The binder covers an exposed strand of the Thermofilum hydrogenase maturation protease, together with the helices and loops beside it. This surface mixes glutamates with aromatic and aliphatic side chains.

Target sequence: MPRAVIIGLGNRLAGDDAFGVLAAEALRECGAPAETVELEVFEAVELLRGAEKAIVVDVVSTEWGNLGEVVALEVLFENIDAEIFRGLWAHRVTPVQLLATAWGVGAFRGKAWVVGVVSDQLEFLSSVSQRTASSFRKVCEVISGLLPELHVDCSCAEKEFSRKLAQPLL

Starting design, a 76-residue minibinder: MRERERERILRRIREIAESEGYPEVRSYRYDLDPDSYGLFFTLFSPDGRDAIVIFARYDDDGDRERVDRFVRIRRR

Folding the sequences together gives this model.
Amino acid sequence: MPRAVIIGLGNRLAGDDAFGVLAAEALRECGAPAETVELEVFEAVELLRGAEKAIVVDVVSTEWGNLGEVVALEVLFENIDAEIFRGLWAHRVTPVQLLATAWGVGAFRGKAWVVGVVSDQLEFLSSVSQRTASSFRKVCEVISGLLPELHVDCSCAEKEFSRKLAQPLL
Amino acid sequence: MRERERERILRRIREIAESEGYPEVRSYRYDLDPDSYGLFFTLFSPDGRDAIVIFARYDDDGDRERVDRFVRIRRR
């Protein structure tokens, strides 16, 4: 079967920016090939190495839709010079930057998507908003449609995601 | 970043947006990395279904701008 990887990207201490991390943890608990990335970009490149399909799960800006909306964004690469990414790491890496880095260094040549929830709530030391959290089942269903070979168990993942939301923030 | 350098980069970004068919982009965002001397811009199409991501960066040897288009994003 072609190798696929799901990457949850975010900051678990920054409101809705925790969504991708918690989503990936829930998916992993239920057997999906999901990993989390918060700050270690070159480790994330290694997670993408040789993958034929990749999905990055994160929140996305309101330029993409209404708050709480789930979007699937196909990412298409052009000729990318790896040198572009030298010294890139002072800020939170976006899903596109991660994928482009892996592409630029030659580690990843597969198909890529961002599956995102539209959000504007990224306050430090806040938890995931109810609106964003309630979108998890739809996110899982979109992932399942893009990667049907994984047979993602969204009933399991939804239960695990709810459990993680109930855990104390710190 | 110095105001003069920001203005020059923004002018170049507008030129690229126009050449890509976005003479009036709906919005754009950028990220500054102080260690890389570069900016990522996401230029959103007027209908909200597409974006392009570009990187603008100075040459290691001076003021020369390098602007690369590297990603197209399509909403499904």

The binder's fourth strand and tail pair with the target backbone from Ala72 to Glu78, while the face of its sheet rests against target Trp64, Ile84, Phe85 and Val96. Every structure and every verdict on binding here comes from computation, not measurement. Each variant adds mutations to the working design, meaning the best binder so far, and they are carried forward only where stated.

Q: Binder Arg72 pairs with the backbone of target Leu76 and forms a salt bridge with target Glu78. What does p.Arg72Ala do?

A: It is predicted to bind worse. Alanine keeps the backbone bond but cannot reach Glu78. Losing that polar contact probably outweighs a new one between binder Phe70 and target Ile84.

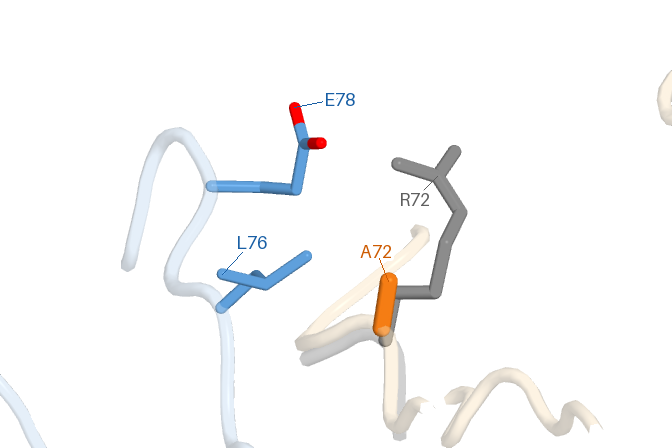
The p.Arg72Ala site, with the old side chain gray, the new one orange, and target Leu76 and Glu78 blue. Here and below, any dashes link polar atoms that lie close in one sampled model; a bond that most other predictions lack is treated as absent in the text.

Q: Binder Gly48, in a loop, grazes target Trp64, while binder Arg72 bridges to target Glu78. How does p.Gly48Met/p.Arg72Gln fare?

A: Predicted affinity is lower. The model cannot place this variant reliably, so contacts offer no explanation and neither mutation can be singled out.

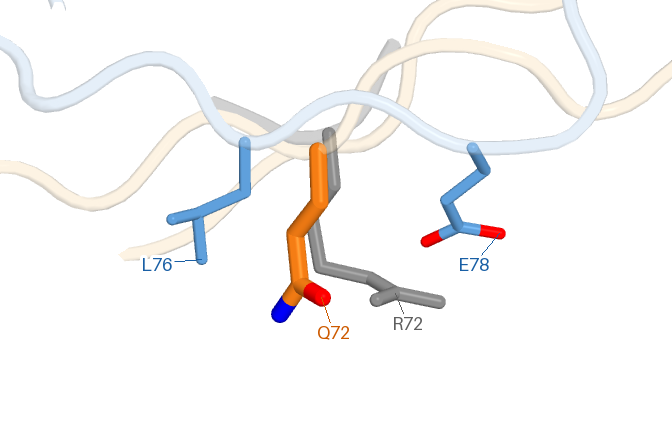
The p.Arg72Gln site beside target Leu76 and Glu78.

Q: Arg29, on the binder's first strand, only brushes target Ser61 and Glu63. What follows from p.Arg29Lys?

A: Predicted binding is essentially unchanged, and the working design stays. Lysine finds no lasting partner, and exchanging one positive side chain for another at the periphery seems to matter little.

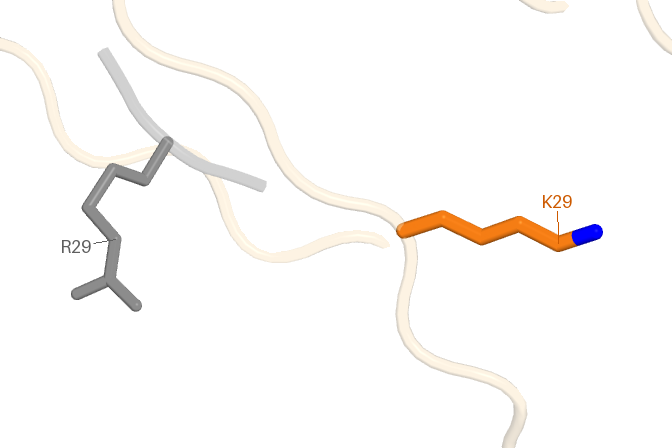
The p.Arg29Lys site, with the old binder overlaid on the new pose.

Q: Binder Asp31 has no stable partner, binder Phe70 pairs with the backbone of target Glu78, and binder Arg72 bridges to that glutamate's side chain. What about p.Asp31Gln/p.Phe70Val/p.Arg72Gln?

A: A large predicted gain makes this the working design. Gln31 forms a backbone hydrogen bond with target His91, Val70 meets target Ile80, and Gln72 hydrogen-bonds to Glu78, with strand pairing intact. Binder Arg69 and Val71 also gain contact with target Glu78 and Phe77, respectively. Valine suits strands and glutamine preserves a polar link, which may improve the fit, but individual contributions are unresolved.

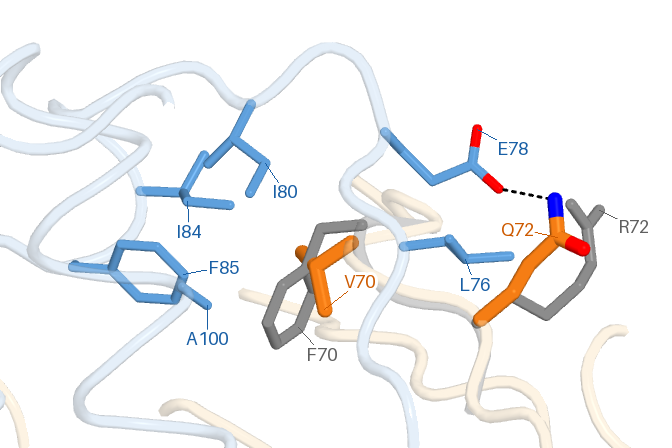
The p.Phe70Val/p.Arg72Gln sites among target Leu76, Glu78, Ile80 and Phe85.

Q: On the binder's fourth strand, Asp68 touches target Ile84, and Arg74 lies against target Leu76 while pairing with target Glu74. What does p.Asp68Asn/p.Arg74Thr do?

A: It is predicted to bind far worse. Asn68 still touches Ile84, but Thr74 keeps only the backbone bond. The binder shifts, and its Gln72 releases target Glu78. Threonine may be too short to cover Leu76, although its effect is not isolated.

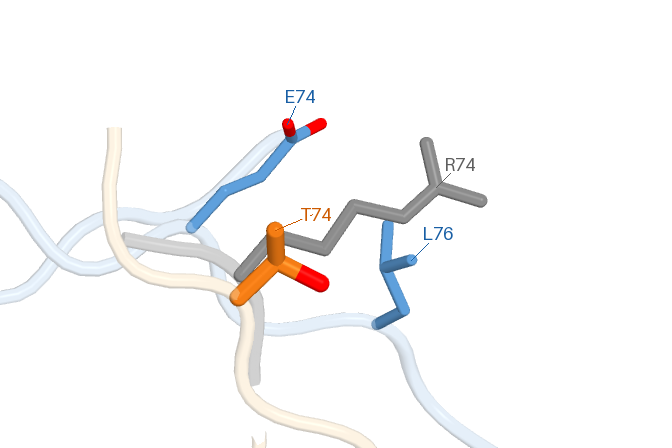
The p.Arg74Thr site with target Glu74 and Leu76.

Q: Binder Tyr30 contacts target Leu88, His91 and Gln97. Binder Arg75 bonds to the backbone of target Trp64, bridges to target Glu69 and lies across target Val71 and Leu73. How does p.Tyr30Arg/p.Arg75Phe fare?

A: It is much less likely to bind, by the model, and no dependable arrangement emerges. Phenylalanine cannot supply arginine's polar bonds, and position 30 loses its ring; either could be responsible.

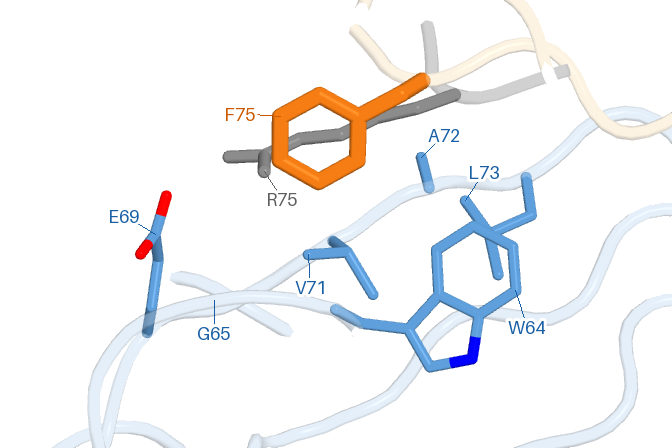
The p.Arg75Phe site near target Trp64, Glu69, Val71 and Leu73.

Q: Binder Tyr30 rests on target Leu88 and His91 and hydrogen-bonds to target Gln97. What happens when p.Tyr30Phe removes its hydroxyl?

A: The result is a predicted loss. Phenylalanine holds no steady contact with the target, suggesting that the hydroxyl helps seat the ring.

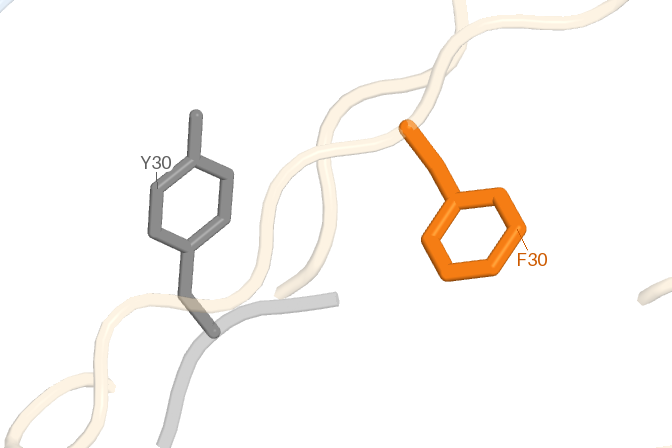
The p.Tyr30Phe site, with the old binder superimposed on the new pose.

Q: Binder Arg69 lies against target Glu78 and forms a salt bridge with it. What is the effect of p.Arg69Tyr?

A: Predicted affinity is far lower, and the binder's placement becomes uncertain. This lone mutation suggests that a flexible, positive side chain suits Glu78 much better than a neutral ring.

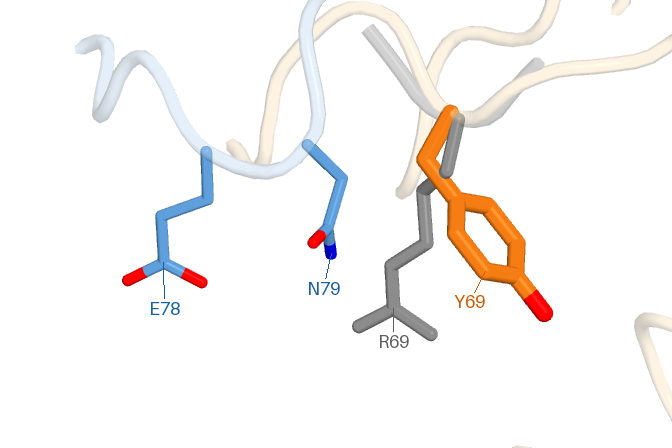
The p.Arg69Tyr site beside target Glu78 and Asn79.

Q: In the binder's central strands, Phe40 contacts target Phe85, Leu88 and Gln97, and Phe55 contacts target Ile84. What does p.Phe40Leu/p.Phe55Gly do?

A: It brings a large predicted loss. Leu40 retains only Phe85, and Gly55 scarcely reaches Ile84. Reduced hydrophobic coverage is a likely cause, and glycine may also loosen the sheet.

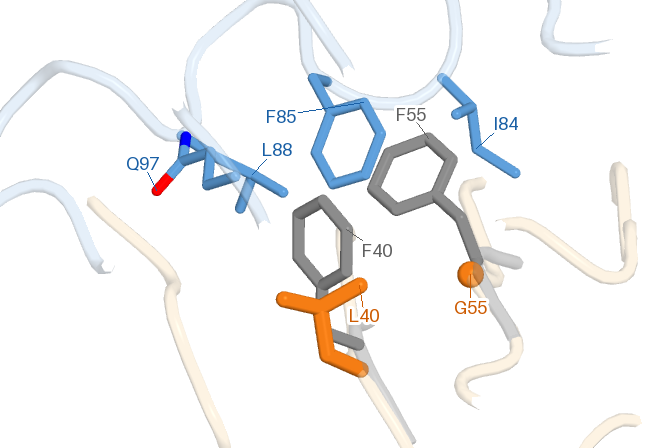
The p.Phe40Leu/p.Phe55Gly sites with target Ile84, Phe85, Leu88 and Gln97.

Q: Binder Glu24 skims target Glu63, while binder Arg75 bonds to target Trp64 and Glu69. How does p.Glu24Asp/p.Arg75Asp compare?

A: By the model, it is far less likely to bind. No trustworthy pose results. Aspartate at 75 would put negative charge near Glu69, a plausible cause, though the accompanying mutation may contribute.

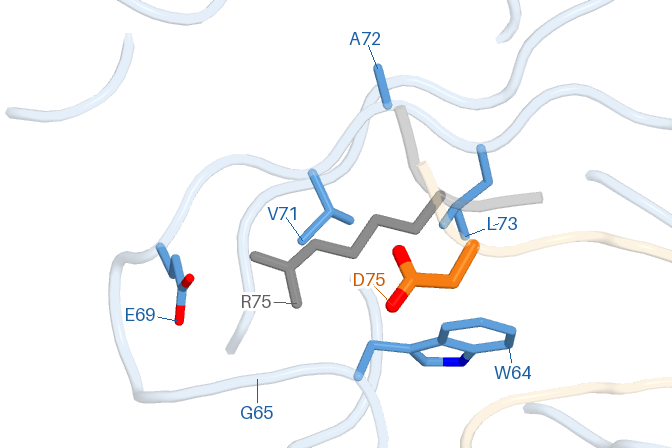
The p.Arg75Asp site near target Trp64, Glu69 and Leu73.

Q: Binder Phe44 covers target Glu63 and Trp64, binder Asp50 has no regular partner, and binder Val53 touches target Val96. What about p.Phe44Val/p.Asp50Glu/p.Val53Trp?

A: Predicted affinity is much lower. Val44 loses Trp64, and Glu50 remains unengaged. Trp53 reaches target Val96 and Gln97, but binder Phe40 loses target Phe85 and Gln97. The variant may open a gap in one place while crowding another.

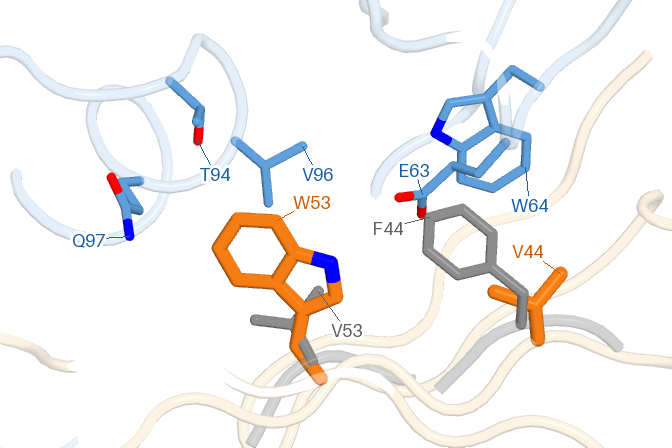
The p.Phe44Val/p.Val53Trp sites with target Glu63, Trp64, Val96 and Gln97.

Q: Binder Ile73 nestles against target Trp64 and Leu73, and binder Arg74 engages target Glu74 and Leu76. What follows from p.Ile73Val/p.Arg74His?

A: The variant is predicted to bind much worse. Both positions keep their partners, and Val73 adds target Val96. Binder Arg57 loses its bond to the backbone of target Ile84, but the contacts do not readily explain so large a drop.

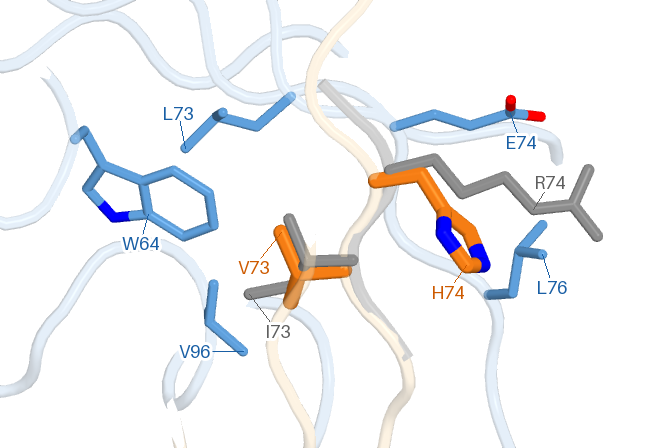
The p.Ile73Val/p.Arg74His sites among target Trp64, Leu73, Glu74, Leu76 and Val96.

Q: Binder Phe44 covers target Glu63 and Trp64, while binder Arg66 and Arg75 form salt bridges with target Asp81 and Glu69, respectively. How does p.Phe44His/p.Arg66Phe/p.Arg75Asp fare?

A: There is a large predicted loss, with no reliable placement. Removing positive charges that face acidic residues probably hurts, as might a more polar ring beside Trp64, but the effects cannot be separated.

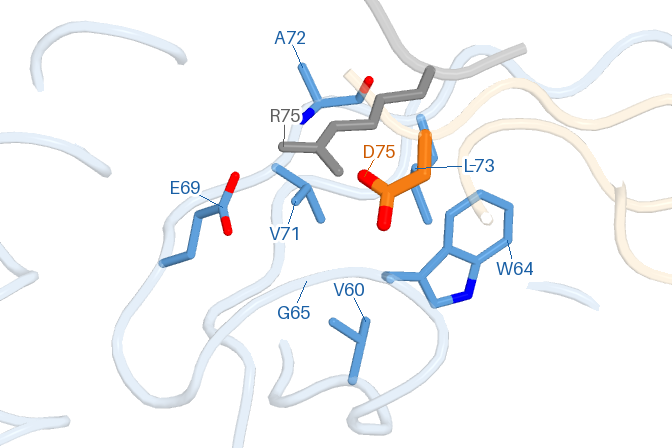
The p.Arg75Asp site, overlaid on the earlier design's pose, with target Trp64, Glu69 and Leu73.

Q: Binder Gln31 makes a backbone hydrogen bond with target His91. What does p.Gln31Leu do?

A: Predicted affinity stays about level, so glutamine remains. Leucine gives up that bond and leans on target Leu88, while binder Val71 gains target Val96. The added hydrophobic contact may offset the lost bond.

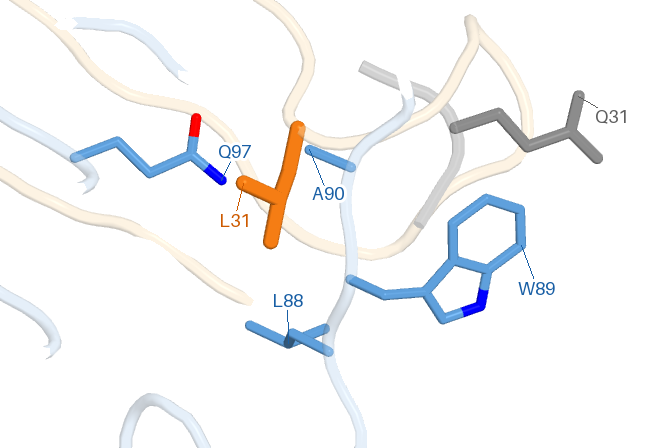
The p.Gln31Leu site with target Leu88, Trp89, Ala90 and Gln97, the old binder overlaid on the new pose.

Q: Neither Glu5 in the binder's helix nor Pro46 in one of its loops consistently touches the target. What is the effect of p.Glu5Ala/p.Pro46Ala?

A: It is predicted to bind better and becomes the working design. Neither alanine engages the target, so contacts do not explain the gain. An effect on the binder's own fold is possible.

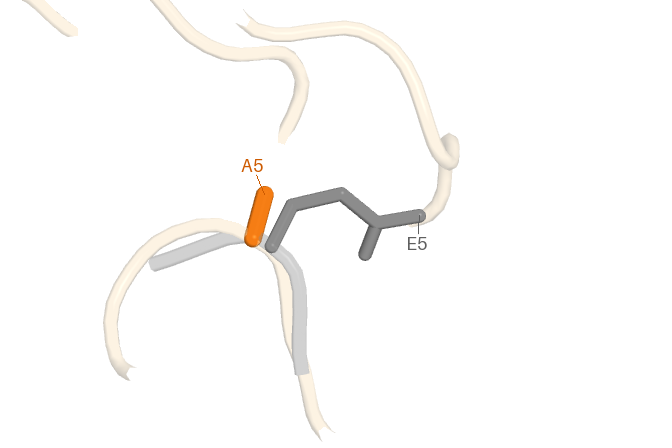
The p.Glu5Ala site, with no target residue close enough to draw.

Q: Binder Gly48 still only grazes target Trp64. What does p.Gly48Met do alone?

A: It yields a predicted gain and joins the working design. Methionine reaches from the loop to lie against target Glu63, probably extending the covered surface. Its earlier pairing with p.Arg72Gln gave a predicted loss, so the surrounding sequence appears to matter.

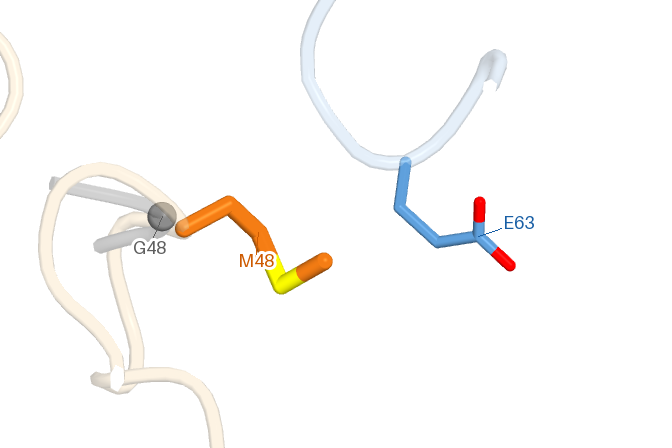
The p.Gly48Met site beside target Glu63.

Q: Binder Arg26 forms a salt bridge with target Glu63, and binder Arg49 brushes target Trp64. How does p.Arg26Val/p.Arg49Phe compare?

A: The model makes it much less likely to bind. Val26 touches Glu63 without pairing charges, and Phe49 finds no partner. Binder Tyr30 loses target His91, and binder Phe40 loses target Phe85 and Leu88. The salt bridge may help position the sheet, though it is not tested alone.

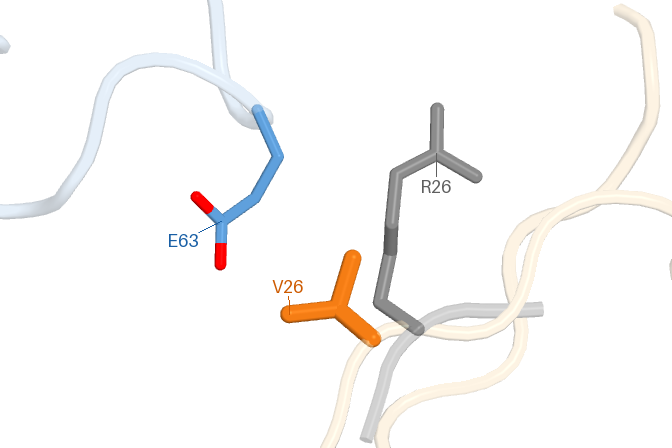
The p.Arg26Val site next to target Glu63.

Q: Binder Gln31 bonds to target His91, binder Phe55 covers target Ile84 and Phe85, and binder Arg66 also touches Ile84. What about p.Gln31Asp/p.Phe55Leu/p.Arg66Leu?

A: Predicted affinity is far lower. Asp31 trades His91 for target Trp89, while both leucines keep their predecessors' partners. Binder Phe40 loses hydrophobic contacts, binder Gln72 releases target Glu78, and binder Asp68 sits near target Asp81. Charge repulsion and a looser fit may both contribute.

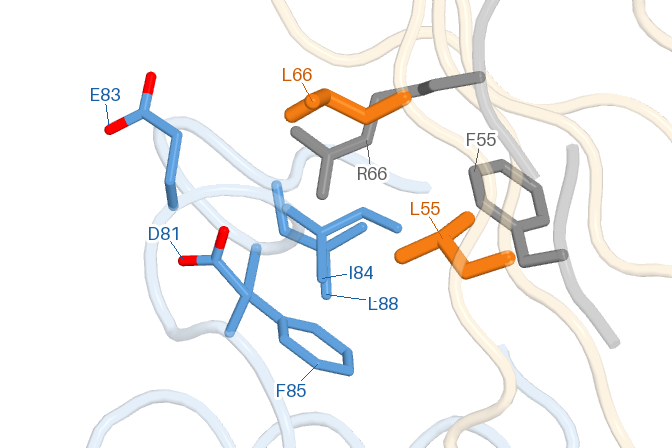
The p.Phe55Leu/p.Arg66Leu sites among target Asp81, Ile84, Phe85 and Leu88.

The best design overall carries p.Glu5Ala/p.Asp31Gln/p.Pro46Ala/p.Gly48Met/p.Phe70Val/p.Arg72Gln. It is predicted to bind far better than the start, with a confidently modelled interface.

Final sequence: MRERARERILRRIREIAESEGYPEVRSYRYQLDPDSYGLFFTLFSADMRDAIVIFARYDDDGDRERVDRVVQIRRR

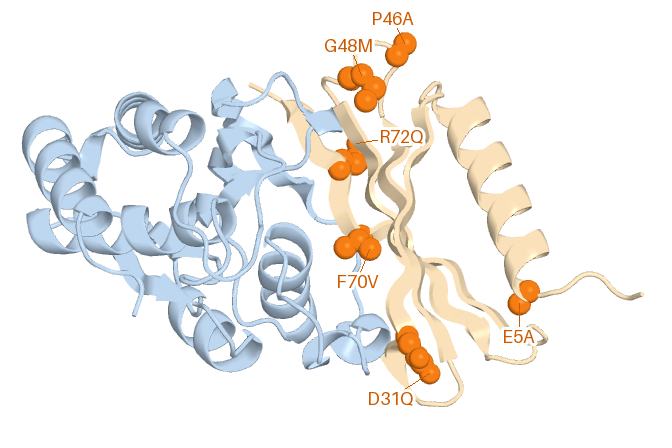
The final complex, with the target pale blue, the binder pale orange and the mutated side chains as orange spheres.

Against this target, the predictions favor an edge strand that pairs with the target backbone through binder positions 70, 72, 74 and 76. Around it, they favor long side chains that answer the target's acids: binder Arg69 and Gln72 at target Glu78, binder Arg75 at target Glu69, and binder Arg26 at target Glu63, with binder Met48 alongside.

Across the binder's sheet, they favor aromatic Phe40 and Phe55 over the target's Ile84 to Leu88 stretch, Phe44 and Ile73 against target Trp64, compact Val70 by target Ile80, and Tyr30 with its hydroxyl. Position 31 accepts glutamine or leucine. Many of these preferences rest on combined mutations and remain tentative. The predictions argue against removing or reversing the positive charges that face target acids without keeping a polar link, shrinking the central aromatics, or shortening the side chains at binder positions 73 and 74.